The binder covers a largely helical face of tRNA (cytidine(34)-2'-O)-methyltransferase from a Paracoccaceae bacterium, where nonpolar side chains lie among charged ones. The binder is a 63-residue miniprotein with two helices.

Target sequence: MTRKLHLAAFQTDFAHNLGSMIRLCACFGVTLDIIEPCGFPLSQKSLKEAALDYSDQCEMILHSDWSEFKEYSKNRRLILLSTKAKRSLWDFNFNLNDTLIMGRETQGVPDYVLDQCDSAVTIPMPGGGRSLNVAISAGIAISEATRKLKFK

Starting binder: MPKDFDEFESEEEWREILREFAEFLRENQKKYGPDSEYDKEDLEEFLEIMEKRFKPREAPAKN

Modelled complex:
């Protein structure tokens, strides 16, 4: 059982967003779970194009579907980042066995994914009413989680 | 071998990594431009959050 923070990218639509999340995870030493199918062909070549030199610096785990990811993650707490959540990211208490899940860029996650997550958090926005790019949202959430877990 | 996040030796090392990621986002915005999914408003929001919430902790106030 790994006690390391994970980021999970659910069926990411665009390669550059996945590449940004790979860079993020390489930077912060977080494992990336990639939940297929993506909106682009997912191959070793496409990962290197999206992440450039960072694909070798990020521990990545490919899951062919949600069911495979859920079985892999059965001993982890699953935290969905969603604009629809009521719990603020800023007030959330993270654990080392947490996996933070990012949905698809425009469609988020289907209900069967939402129903299987242990919690959901949102990034409070001044003025309200808009969502951020998925990779930028992941950057904010991973930065906060690693800050809280490593430093108080 | 990738460095685990809990192997950072100091808060300053963590902040340097945050700065590296922020610079990567700026370079992507320049490369893909205003027609990219990275609109300028989203990047500005990220940078504002980084500055406000992730500032170095100040010394306790002396009253």

All structures and binding effects here are computed and would need confirming by experiment. Every mutation is in the binder, and the starting design is the first lead.

## Trial 1

Problem: Compared with the current lead, is I17T/Y32F predicted to improve binding?

Solution: No, predicted binding is on a par, so the lead stays. Thr17 rests on target Cys27 and Phe28 as the larger isoleucine did. Phe32 reaches target His16, without evident benefit.

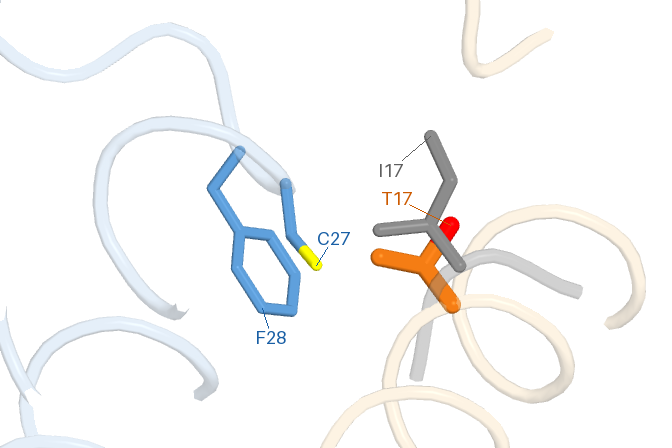
I17T beside target Cys27 and Phe28, with the old side chain gray, the new one orange and target residues blue. Here and below, any dashes link polar atoms that lie close in one sampled model; the discussion ignores those that don't recur across predictions.

## Trial 2

Problem: Might F5Y/F8W/I17T/R57Y be expected to bind more poorly?

Solution: No; it should bind better, and becomes the current lead. Trp8 keeps phenylalanine's contacts with target Phe28 and Lys150 and adds Thr146 and Phe151. Its broader ring may outweigh the contacts lost by Tyr5, though no mutation is tested alone. Thr17 packs as before, and Tyr57 makes no steady contact.

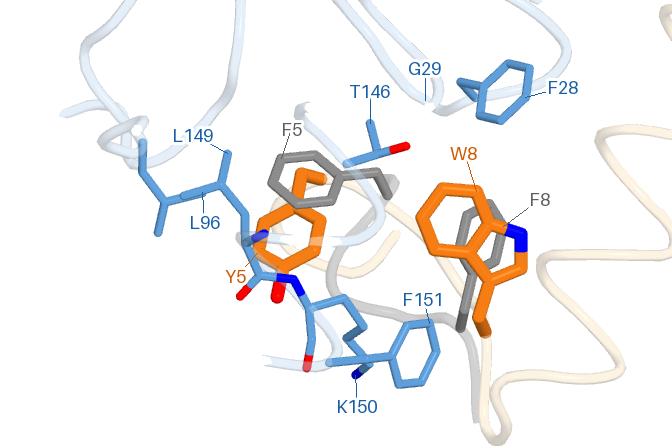
F5Y/F8W with target Phe28, Leu96, Thr146, Lys150 and Phe151.

## Trial 3

Problem: Does E11M/W14Q/E37K/E41W enhance predicted binding?

Solution: No, it reduces predicted binding and is dropped. Gln14 loses tryptophan's packing on target Phe28 and Phe151, plausibly a costly loss of nonpolar surface. Lys37 leaves target Phe14 and Asn133, while Met11 and Trp41 give up salt bridges to target Arg147 and Arg130.

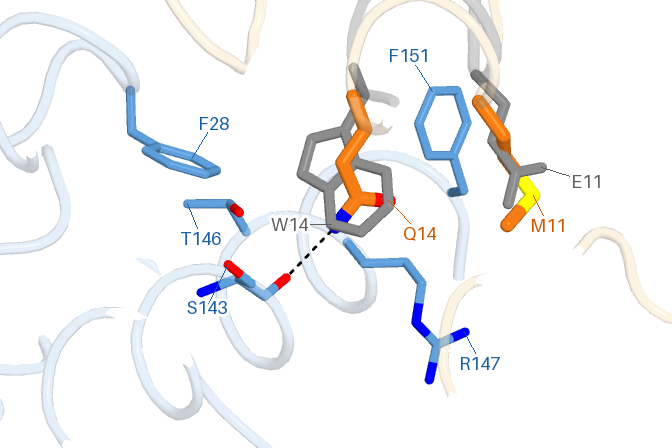
W14Q/E11M with target Phe28, Ser143, Arg147 and Phe151.

## Trial 4

Problem: Against the current lead, is E13D/Y32F/Y38V/L43I predicted to improve binding?

Solution: Yes, predicted binding improves, and all four mutations are kept. Phe32 adds target Leu52 to its His16 contact, and the smaller Val38 still covers target Asn133 and Ile136. Asp13 and Ile43 make no steady contact. Y32F was also in the neutral first trial, so the source of the gain is unclear.

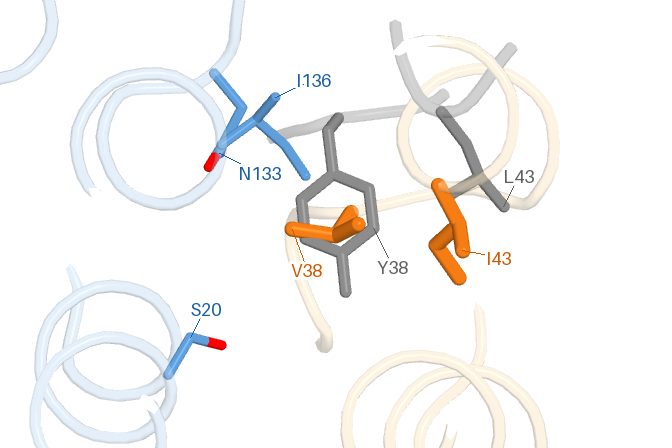
Y38V/L43I with target Ser20, Asn133 and Ile136.

## Trial 5

Problem: Might F21Y/R53H be expected to bind more poorly?

Solution: Yes, much poorer binding is expected, and the lead stands. His53 still touches target Trp90 but loses arginine's salt bridge to Glu144. Tyr21 leaves target Arg23 and hydrogen-bonds to the Ala135 backbone. Either the lost charge pair or a hydroxyl in a packed site could be responsible.

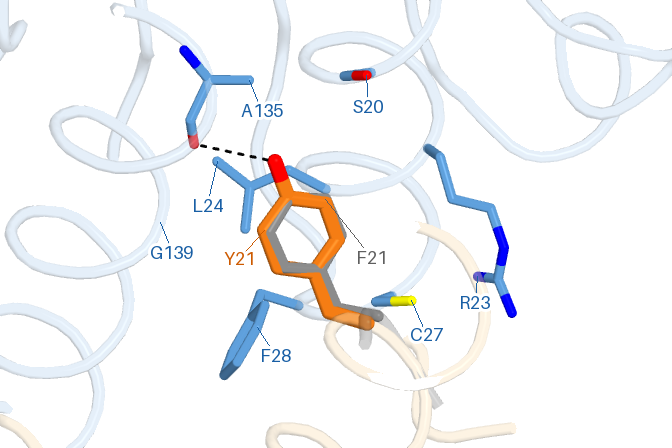
F21Y with target Arg23, Leu24, Ala135 and Gly139.

## Trial 6

Problem: Does E37D/E45Q enhance modelled binding?

Solution: No, it reduces modelled binding and is discarded. Asp37, one carbon shorter, still hydrogen-bonds to target Asn133 but no longer packs on Phe14 and Asn17, suggesting that reach matters here. Gln45 only grazes target Leu132, where glutamate packed.

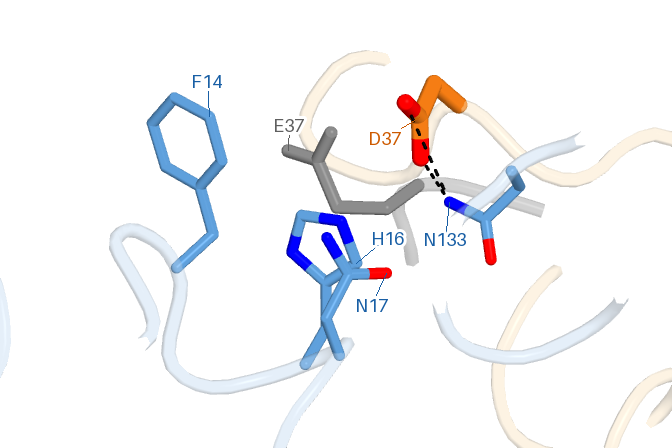
E37D with target Phe14, Asn17 and Asn133.

## Trial 7

Problem: Is D4P/Y5S/L18Q/L25A predicted to improve on the current lead's binding?

Solution: No, predicted binding declines sharply, so the lead is retained. Ser5 loses tyrosine's hydrogen bonds to the backbone of target Leu5 and Phe28 and its packing on Leu96 and Thr146, probably loosening the binder's opening loop. Pro4 and Ala25 hardly meet the target, while Gln18 sets a polar group against target Phe28.

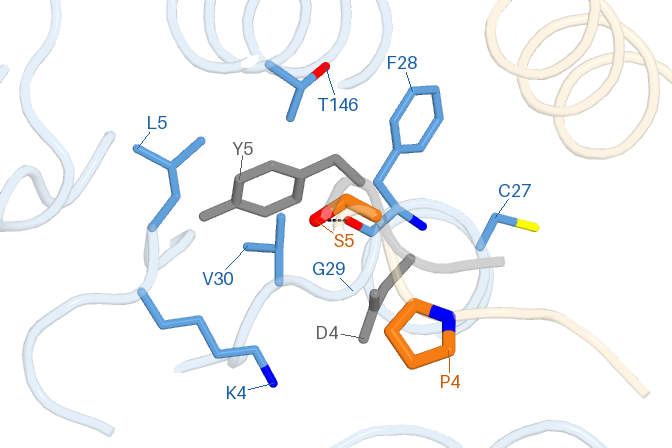
Y5S/D4P with target Leu5, Phe28, Gly29 and Thr146.

## Trial 8

Problem: Might L18I be expected to bind more poorly?

Solution: No; it should bind better, and is carried forward. Leucine only brushed target Phe28 and Ser143, whereas Ile18 packs on Ser143. The two are equal in size and both nonpolar, so isoleucine's earlier branch probably fits better.

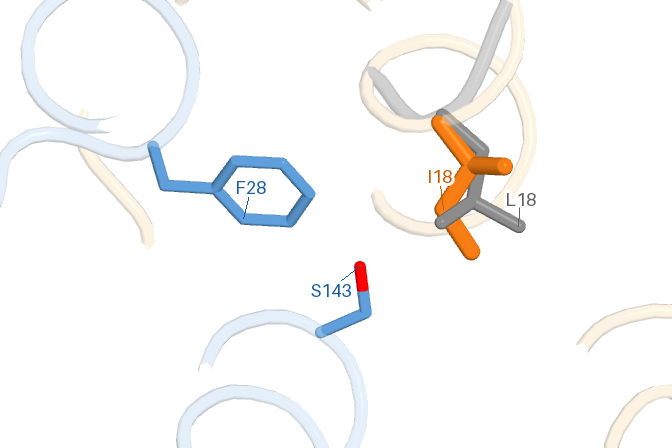
L18I with target Phe28 and Ser143.

## Trial 9

Problem: Does F21Y/N28V/E41Q/R53I enhance predicted binding?

Solution: No, it greatly reduces predicted binding and is set aside. Ile53 packs on target Trp90 and Arg147 but cannot pair with Glu144, and Tyr21 again bonds to the target's Ala135 backbone. Val28 gains target Leu52, while Gln41 leaves Arg130. Positions 21 and 53 again change together, so their effects cannot be separated.

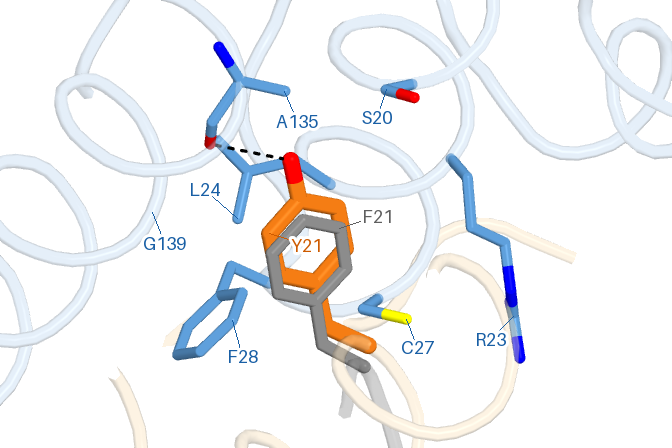
F21Y with target Arg23, Leu24, Ala135 and Gly139.

## Trial 10

Problem: Compared with the current lead, is D4P/N28L predicted to improve binding?

Solution: Yes, predicted binding improves, and both mutations are adopted. Leu28 packs on target His16 and Leu52, which asparagine merely skimmed, so nonpolar contact is a plausible cause. Pro4 forfeits a salt bridge to target Lys4, but binder Met1 now settles on target Ala26 and Gln57, which may also help.

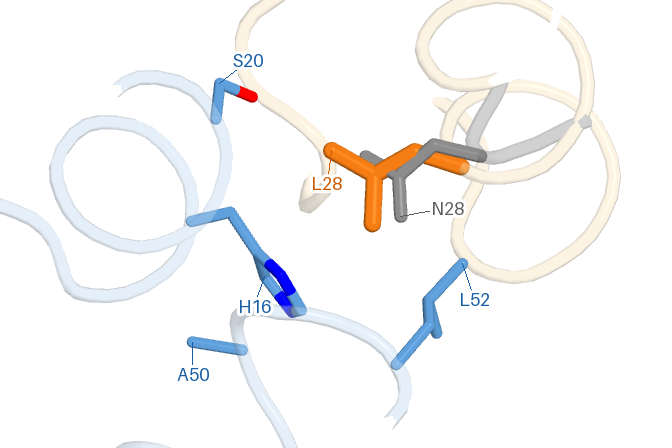
N28L with target His16, Ser20, Ala50 and Leu52.

## Trial 11

Problem: Might P4M/E27R/L28F/R53Y be expected to bind more poorly?

Solution: Yes, far poorer binding is expected, and the lead stays. The variant has no reliably predicted placement, so its contacts are unknown. It replaces Glu27 and Leu28, which packed on target Leu52, and Arg53, which paired with target Glu144.

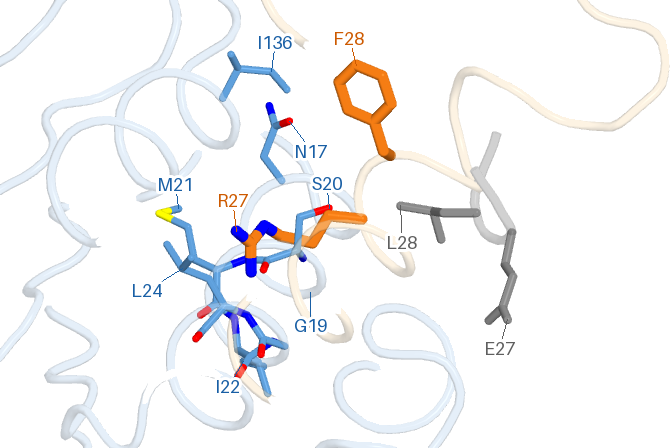
L28F/E27R laid onto the earlier design's pose, with target Ser20, Arg23, Leu24 and Ile136.

## Trial 12

Problem: Does D6E/D42E enhance modelled binding?

Solution: No, modelled binding is essentially unaltered, and neither mutation is kept. Glu6 retains its backbone hydrogen bond to target Lys150 and adds contact with Arg3. Glu42 trades a salt bridge with target Arg130 for a hydrogen bond to the Asn133 backbone, perhaps an even exchange.

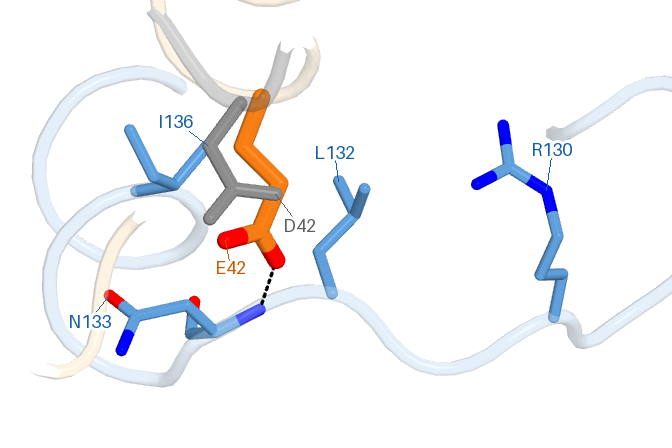
D42E with target Arg130, Asn133 and Ile136.

## Trial 13

Problem: Is S36A predicted to improve on the current lead's binding?

Solution: No, predicted binding is on a par, leaving the lead in place. Both side chains only graze target His16, so the serine hydroxyl seems dispensable.

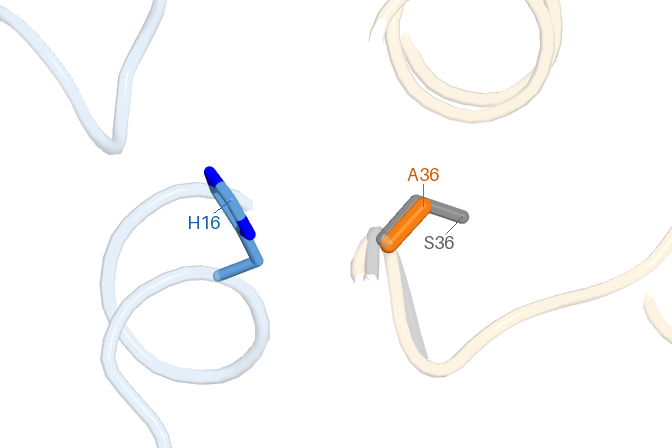
S36A beside target His16.

## Trial 14

Problem: Might S36A/E45L be expected to bind more poorly?

Solution: No; binding should be similar, and the lead stands. Ala36 remains peripheral, and Leu45 packs on target Leu132 as glutamate did. That contact apparently needs no charge, which points tentatively to E37D or glutamine's looser fit in trial 6.

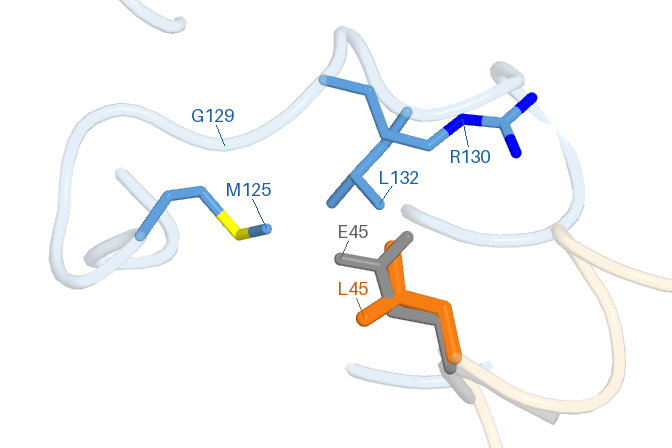
E45L with target Met125, Arg130 and Leu132.

## Trial 15

Problem: Does P2S/D35K enhance predicted binding?

Solution: No, predicted binding barely changes, and the pair is dropped. Ser2 replaces packing on target Cys27 with a hydrogen bond to its backbone. Position 35 hardly touches target His16 with either charge, which may explain why reversal is tolerated.

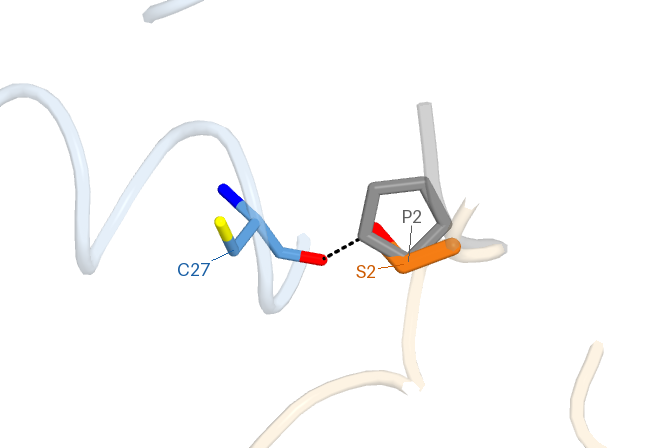
P2S beside target Cys27.

## Trial 16

Problem: Against the current lead, is E11D/S36P/E41N/R53H predicted to improve binding?

Solution: No, predicted binding declines steeply, and nothing is kept. His53 loses the link to target Glu144, this time with binder Phe21 intact. However, Asp11 also loses its salt bridge to target Arg147, Asn41 leaves target Arg130, and Pro36 may distort the loop, as binder Glu37 slips off target Phe14 and Asn17.

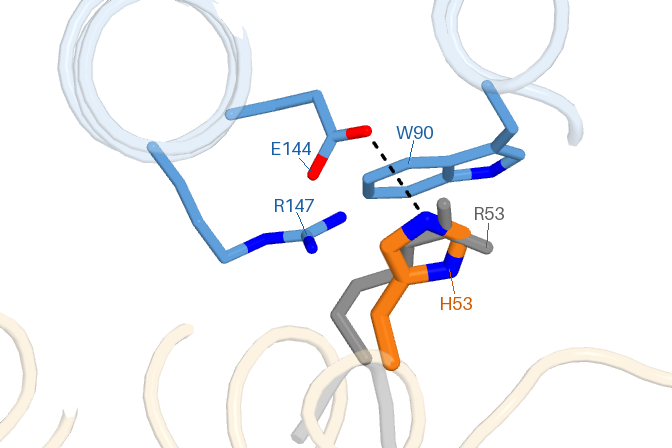
R53H with target Trp90, Glu144 and Arg147.

## Trial 17

Problem: Might E9S/E27L/D39G/E41Q be expected to bind more poorly?

Solution: No; binding should be similar, and the lead stays. Gly39 loses a salt bridge to target Arg130, and Gln41 barely reaches that residue. Ser9 and Leu27 only brush target Phe151 and Leu52, respectively. These four acids appear dispensable, perhaps because binder Asp42 remains to pair with target Arg130.

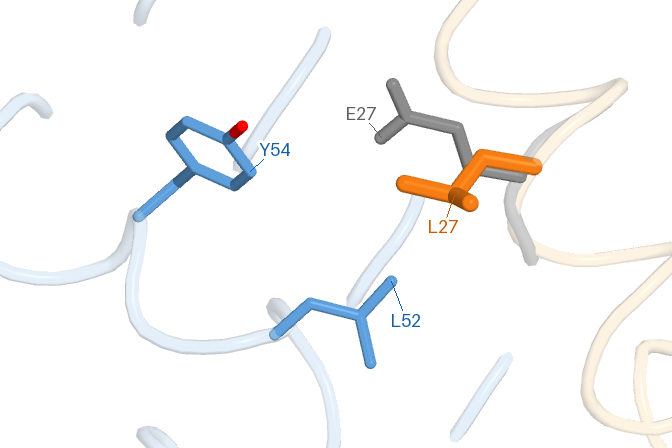
E27L with target Leu52 and Tyr54.

## Trial 18

Problem: Does D6E/E11L enhance modelled binding?

Solution: No, modelled binding is about the same, so neither mutation is adopted. Glu6 keeps its backbone bond to target Lys150. Leu11 loses the salt bridge to target Arg147 but packs on it and Phe151, suggesting that nonpolar contact can substitute.

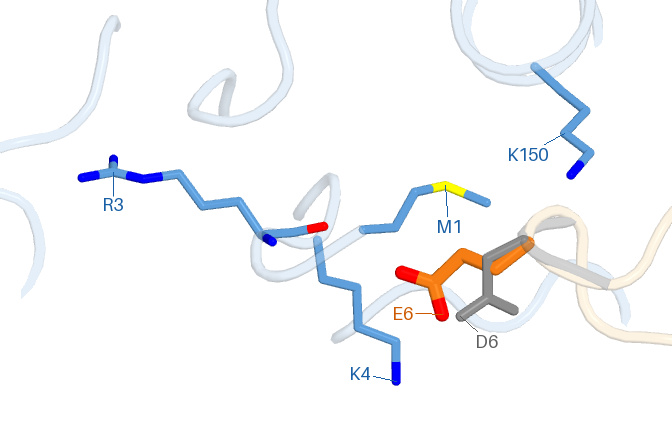
D6E with target Arg3, Lys4 and Lys150.

## What this target wants

The best design is the lead from trial 10, carrying D4P/F5Y/F8W/E13D/I17T/L18I/N28L/Y32F/Y38V/L43I/R57Y. Its interface is confidently modelled, and it is predicted to bind far better than the start.

Final binder: MPKPYDEWESEEDWRETIREFAEFLRELQKKFGPDSEVDKEDIEEFLEIMEKRFKPYEAPAKN

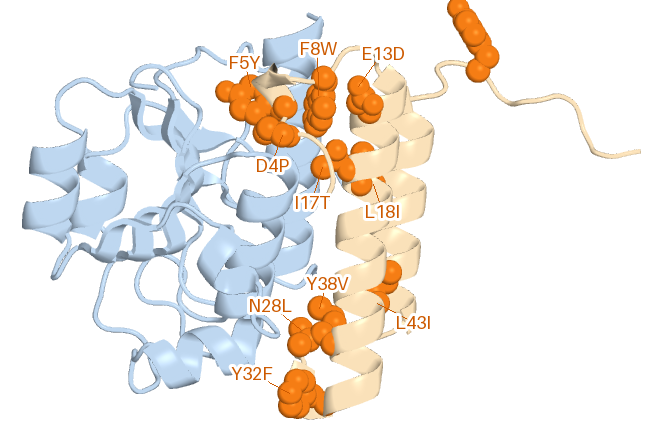
The final complex, with the target pale blue, the binder pale orange and side chains that differ from the start as orange spheres.

The predictions favor aromatic binder residues at 5, 8 and 14, around the target surface formed by Phe28, Thr146, Arg147 and Phe151. Along the binder's first helix, they favor Ile18 against target Ser143, Phe21 against Arg23 and Leu24, and nonpolar Leu28 and Phe32 over His16 and Leu52. Binder Phe24, Phe46 and Ile49 also pack against the target, but are never varied.

Among charged binder residues, the predictions favor Glu37, long enough to reach target Phe14 and Asn17, and Arg53, which lies on target Trp90 and pairs with Glu144. Every variant replacing Arg53 is predicted to bind far worse, although each has other mutations too. The acids at binder positions 11, 39, 41 and 45 look more negotiable.

The predictions argue against small or polar replacements for the rings at 5 and 14, tyrosine at 21, aspartate or lysine at 37, and loss of arginine at 53, with the caution that all of these come from combined mutations.